# Designing a nanobody against a Nonlabens Lacal_2735 family protein

The target is a Lacal_2735 family protein from Nonlabens, possibly just one domain of it.

Target sequence: MTSFVEGCWYLLDYLKNTTMFGLFKKKSEMEKLQEQYQKLMKEYHDLSTSDRTASDKAYAAADVIAKKMDALN

Starting nanobody, numbered sequentially along the chain: QVQLVESGGGLVQPGGSLRLSCAASGFTSSDYHHNWYRQVPGQGLEWVTSIDVYNVTFYADSVKGRFTVSRDNPKSTVSLQMNSLKPEDTGVYYCMAFPYRNIHARHWGQGTQVTVSS

The two are predicted to dock like this:
Amino acid sequence: MTSFVEGCWYLLDYLKNTTMFGLFKKKSEMEKLQEQYQKLMKEYHDLSTSDRTASDKAYAAADVIAKKMDALN
Amino acid sequence: QVQLVESGGGLVQPGGSLRLSCAASGFTSSDYHHNWYRQVPGQGLEWVTSIDVYNVTFYADSVKGRFTVSRDNPKSTVSLQMNSLKPEDTGVYYCMAFPYRNIHARHWGQGTQVTVSS
Repeated sequence: MTSFVEGCWYLLDYLKNTTMFGLFKKKSEMEKLQEQYQKLMKEYHDLSTSDRTASDKAYAAADVIAKKMDALN
Repeated sequence: QVQLVESGGGLVQPGGSLRLSCAASGFTSSDYHHNWYRQVPGQGLEWVTSIDVYNVTFYADSVKGRFTVSRDNPKSTVSLQMNSLKPEDTGVYYCMAFPYRNIHARHWGQGTQVTVSS
């Protein structure tokens, strides 16, 4: 469930681009998990051929996030 | 058992395009994370792009904006559209897949050669 009325998305994007102050959007729990997952999966991929141990740890952390996302459905 | 077969490689001039395909068999493709790697001459194996079970795509910085990965689960194929190719994209491209939540059960294809040269 989104915490925003769709009409407000346009205004929030405008404010981020014009004010330059730390106006932060409040995100739903699912959106926060998706951001965490994508960050960890990117880290896993970036390290996959240079540091297997750190890469595997990043993937394991991403898998924990994926389980939380599955639980919200 | 599980097989991955790459195709679509070839010789192309700088600025050209190629489309690679990875045909998957022996598993339900939608349950797998799919990846492209490349072996660049004189360098090690390099991750290129991935598409996960959620259809989220990831790109190495060196190919972002030029390459697009996609999957067609009914056809059990993953495709890599490569545009604006550069000589540094030359290499052997491998597809790799592993099942949801078992990163250790990785399956690799045989590779397909991409050569970008004038």

Every structure and binding effect described here is a computational prediction, not a measurement.

## The CDR3 loop and position 50

Is the binder's Asn102 to Asp variant better, worse or a tie? Result: a predicted tie. Neither residue holds a steady contact with the target, so the new charge has no obvious partner. Elsewhere, the binder loses its Arg101 salt bridge to target Asp70 and its Phe58 packing on target Lys42.

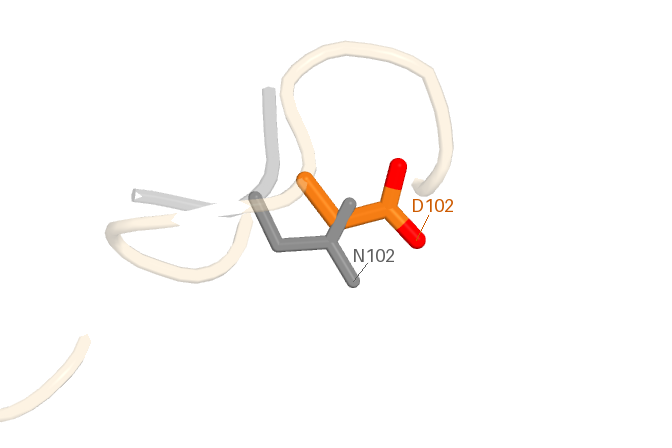
Asn102 to Asp, with the old side chain gray and the new one orange; target residues, blue in these close-ups, are too distant to appear. In every panel, a dashed line is a polar contact in that particular model; the discussion ignores those that don't recur across predictions.

Does Arg101 to Ser give the target a stronger partner? Result: no, an equivalent one in the model. Arginine forms salt bridges with target Asp63 and Asp70, while serine makes no lasting contact. Arginine also sits near the target's positive Lys67, and relieving that repulsion may offset the loss.

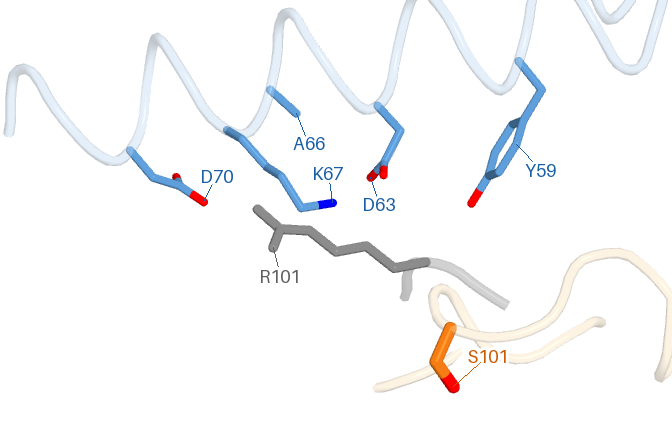
Arg101 to Ser, with target Asp63, Lys67 and Asp70.

Is binding gained or reduced with Ser50 to Asp, in CDR2? Result: neither, by prediction. Both residues touch and hydrogen-bond to target His45. The binder's Trp47 gains a hydrogen bond to that histidine, but packing on target Gln38 and Lys42 is lost, perhaps an even trade.

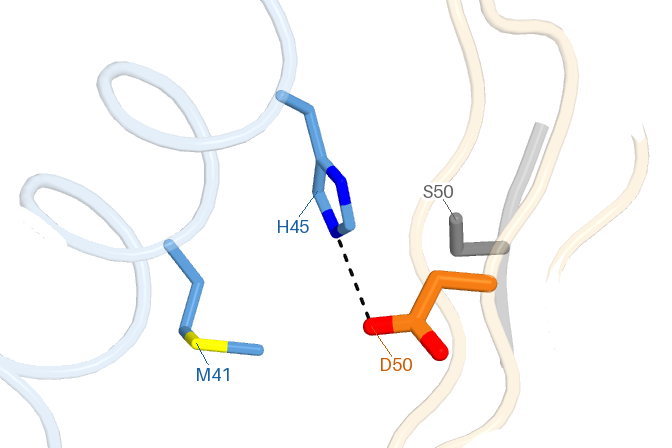
Ser50 to Asp, with target Met41 and His45.

Would Tyr100 to Met bind better or worse than the starting design? Result: better, the model says, making this the best design so far. Tyrosine only grazes target Asp70. With methionine, the backbone here hydrogen-bonds to target Tyr59, and the binder's Tyr54 gains a hydrogen bond to Asp70. The slimmer side chain may let both loops settle. Met100 is carried forward.

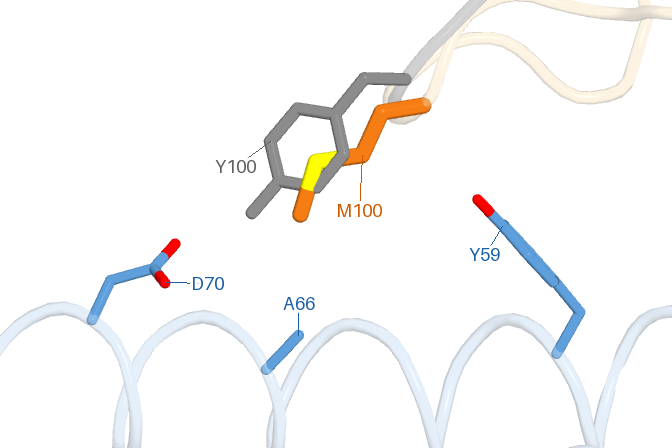
Tyr100 to Met, with target Tyr59, Ala66 and Asp70.

## Along CDR3

Is Phe98 to Arg better, worse or a tie against the Met100 design? Result: predicted to be far worse. Phenylalanine rests against target Tyr44 and Tyr59, and with arginine the model cannot place the binder reliably. A flexible, charged side chain probably suits this aromatic patch poorly.

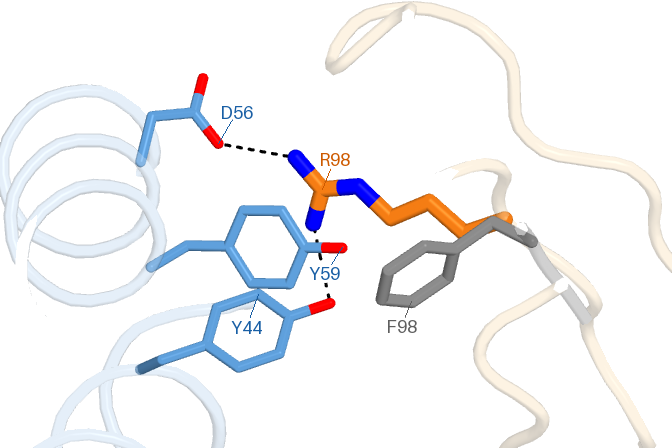
Phe98 to Arg, with target Tyr44, Asp56 and Tyr59.

Does Arg106 to Trp make a stronger partner? Result: no, a much weaker one is expected. Arginine lies near the target's like-charged Arg52, yet replacing it leaves no convincing complex. The current contacts don't explain this, though Arg106 pairs with target Asp56 in the starting design, which tryptophan cannot do by charge.

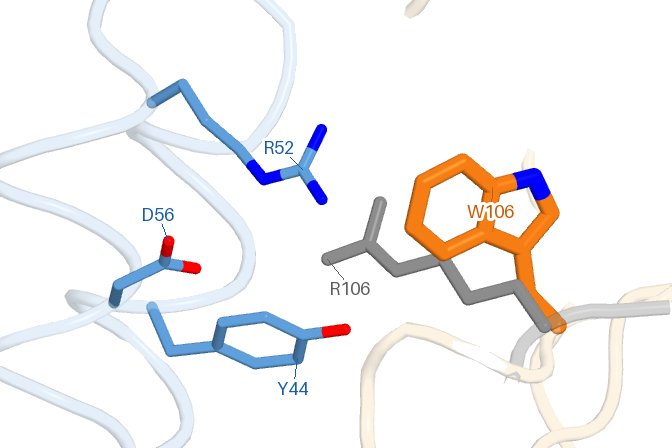
Arg106 to Trp, with target Tyr44, Arg52 and Asp56.

Is binding gained or reduced with Arg101 to Ser, now alongside Met100? Result: predicted binding is greatly reduced. Serine cannot form arginine's salt bridges to target Asp63 and Asp70, and the binder's position becomes uncertain. The same mutation is neutral alongside Tyr100, so the loop may depend more on this anchor once its neighbor changes.

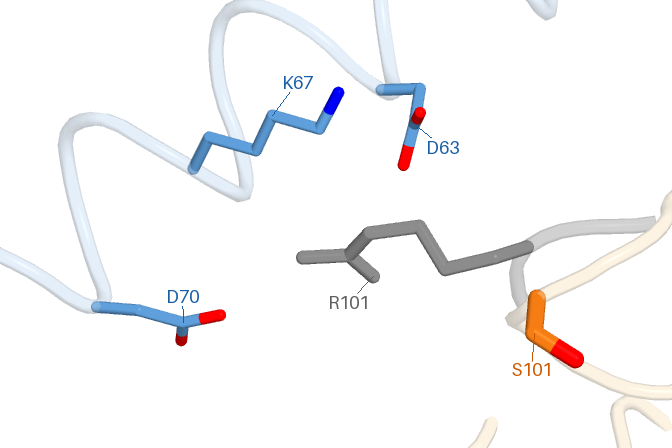
Arg101 to Ser, laid onto the earlier design's pose, with target Asp63, Lys67 and Asp70.

Would Pro99 to Gly bind better or worse? Result: far worse in the prediction, with no dependable binding arrangement. Proline has no steady target contact to lose. It does restrict the backbone, however, and flexible glycine may leave the neighboring Phe98 and Met100 poorly positioned.

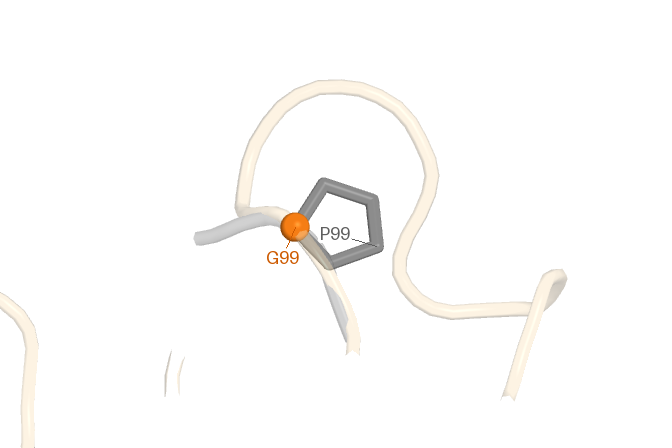
Pro99 to Gly, laid onto the earlier design's pose, with no target residue near enough to draw.

## Side chains facing the target's tyrosines

Does Tyr54 to Val, in CDR2, come out better, worse or tied? Result: computed to be far worse. The binder's tyrosine lies against target Tyr37 and Ala66 and hydrogen-bonds to Asp70. Valine is probably too short to span that surface, has no hydroxyl, and yields no trustworthy complex.

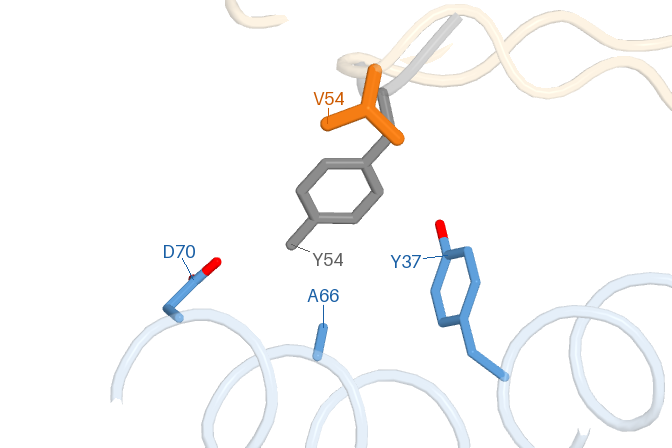
Tyr54 to Val, laid onto the earlier design's pose, with target Tyr37, Ala66 and Asp70.

Does the target get a stronger partner from Ile103 to Thr, in CDR3? Result: no, a much weaker predicted one. Isoleucine nestles against target Tyr44 and Tyr59, whereas the threonine variant cannot be placed with confidence. Threonine may give up that packing without making a useful contact in return.

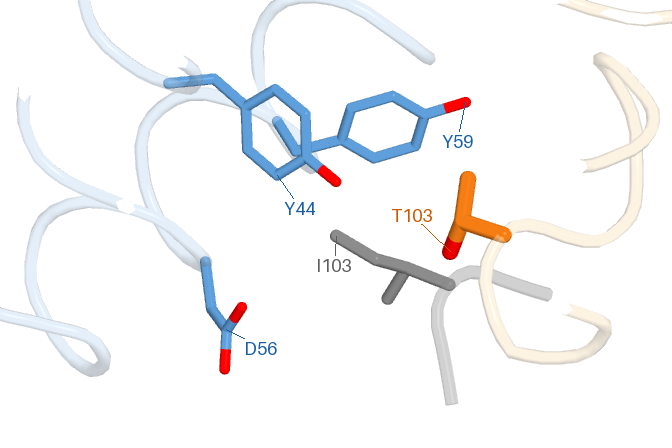
Ile103 to Thr, with target Tyr44, Asp56 and Tyr59.

Is binding gained or reduced with Phe98 to Ile? Result: sharply reduced in the model, again without a reliable complex. Isoleucine is hydrophobic, but lacks the flat ring that meets target Tyr44 and Tyr59. Together with the arginine variant, this suggests the site needs phenylalanine's shape as well as its greasiness.

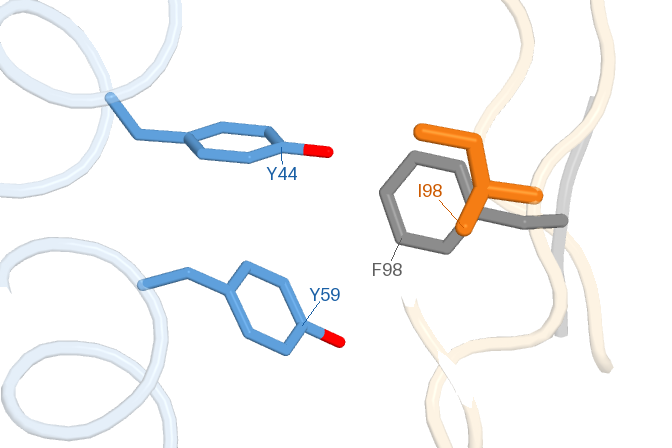
Phe98 to Ile, with target Tyr44 and Tyr59.

Would Ile103 to Asn bind better or worse? Result: about the same, by prediction, so Ile103 stays. Asparagine gives up packing on target Tyr44, keeps Tyr59 and hydrogen-bonds to Asp56. The binder's His104 and Arg106 also gain hydrogen bonds, to target Arg52 and Tyr44 respectively. A polar residue seems acceptable here if it finds a partner, which threonine may be too short to do.

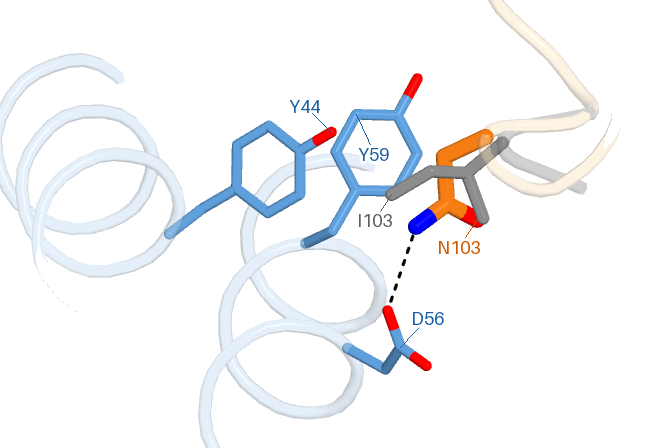
Ile103 to Asn, with target Tyr44, Asp56 and Tyr59.

Is Tyr54 to Phe better, worse or a tie? Result: predicted to be worse. The ring still meets target Tyr37 and Ala66, but the hydrogen bond to Asp70 disappears with the hydroxyl. The drop is smaller than with valine, suggesting that ring and hydroxyl each contribute.

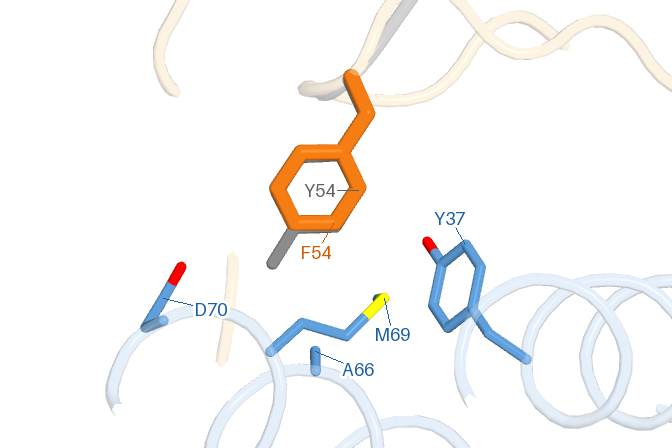
Tyr54 to Phe, with target Tyr37, Ala66, Met69 and Asp70.

## Around the target's His45

Does Phe58 to His, in CDR2, offer a stronger partner? Result: no, a weaker one in the model. Phenylalanine covers target Gln38, Met41, Lys42 and His45, while the smaller, more polar histidine keeps only Met41 and His45. The binder's framework also loses contacts with target Lys42 and a backbone hydrogen bond to Thr49. Regaining the salt bridge from binder Arg106 to target Asp56 apparently doesn't compensate.

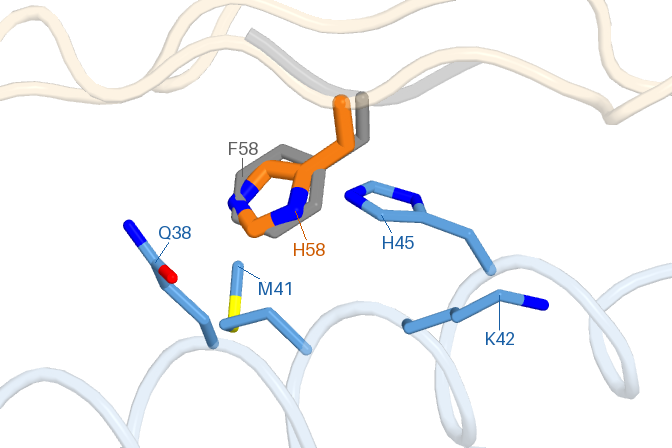
Phe58 to His, with target Gln38, Met41, Lys42 and His45.

Is binding gained or reduced with Asn35 to Thr, in CDR1? Result: a large predicted gain, and this becomes the best design so far. Asparagine brushes target Tyr44 and His45, and threonine only His45, so direct contacts don't explain it. Elsewhere, binder Tyr37 now packs on target Ser48 and binder Arg106 pairs with target Asp56, while binder Asp61 loses its salt bridge to target Lys42. Threonine may help the whole face sit better, and it is carried forward.

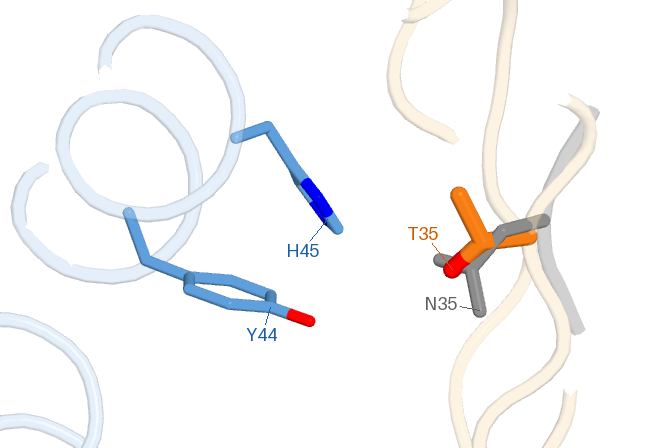
Asn35 to Thr, with target Tyr44 and His45.

Would Phe58 to Asn bind better or worse than the design with Thr35 and Met100? Result: far worse is the prediction. Asparagine hydrogen-bonds to the backbone of target Gln38 and touches Lys42, but abandons Met41 and His45. The binder's framework gains a salt bridge to target Lys42 yet loses packing on Ser48 and Leu45's hold on target Thr49. As with histidine, new polar contacts seem a poor substitute for a broad hydrophobic ring.

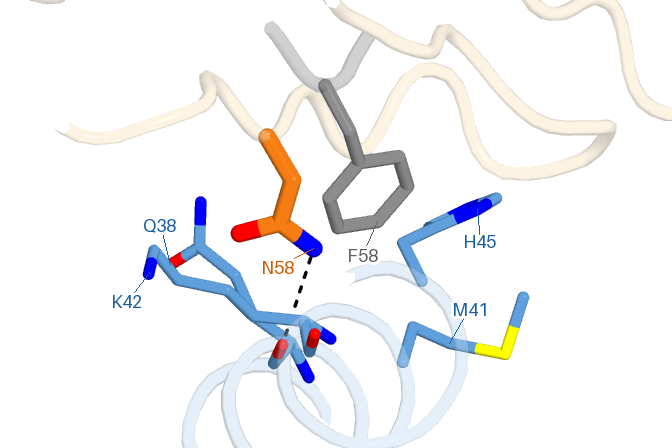
Phe58 to Asn, with target Gln38, Met41, Lys42 and His45.

## The overall best design

The best design combines Tyr100 to Met and Asn35 to Thr. It is predicted to bind far better than the start, with moderate confidence in the modelled interface.

Final sequence: QVQLVESGGGLVQPGGSLRLSCAASGFTSSDYHHTWYRQVPGQGLEWVTSIDVYNVTFYADSVKGRFTVSRDNPKSTVSLQMNSLKPEDTGVYYCMAFPMRNIHARHWGQGTQVTVSS

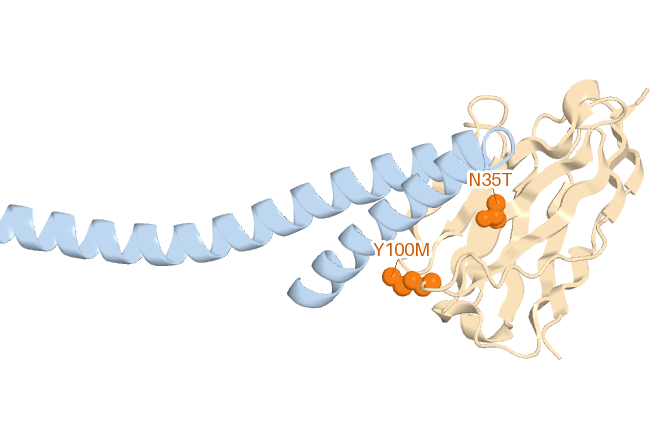
The final complex, with the target pale blue, the binder pale orange and the side chains of Thr35 and Met100 as orange spheres.

## What this target wants

The predictions favor aromatic rings against the target's helical surface: binder Phe58 across target Gln38, Met41, Lys42 and His45, binder Phe98 against target Tyr44 and Tyr59, and binder Tyr54 on target Tyr37 and Ala66, hydrogen-bonded to Asp70.

They also favor keeping the binder's Arg101 opposite target Asp63 and Asp70, at least alongside Met100, and its Arg106 near target Asp56. Binder position 103 takes isoleucine for packing or asparagine for hydrogen bonding. Thr35, Met100 and Pro99 seem to help by positioning the binder, while its positions 50 and 102 tolerate aspartate in the starting design.

The models argue against shrinking or replacing the binder's key rings, putting glycine at 99, threonine at 103 or tryptophan at 106, and assuming that a neutral mutation stays neutral after its neighbor changes.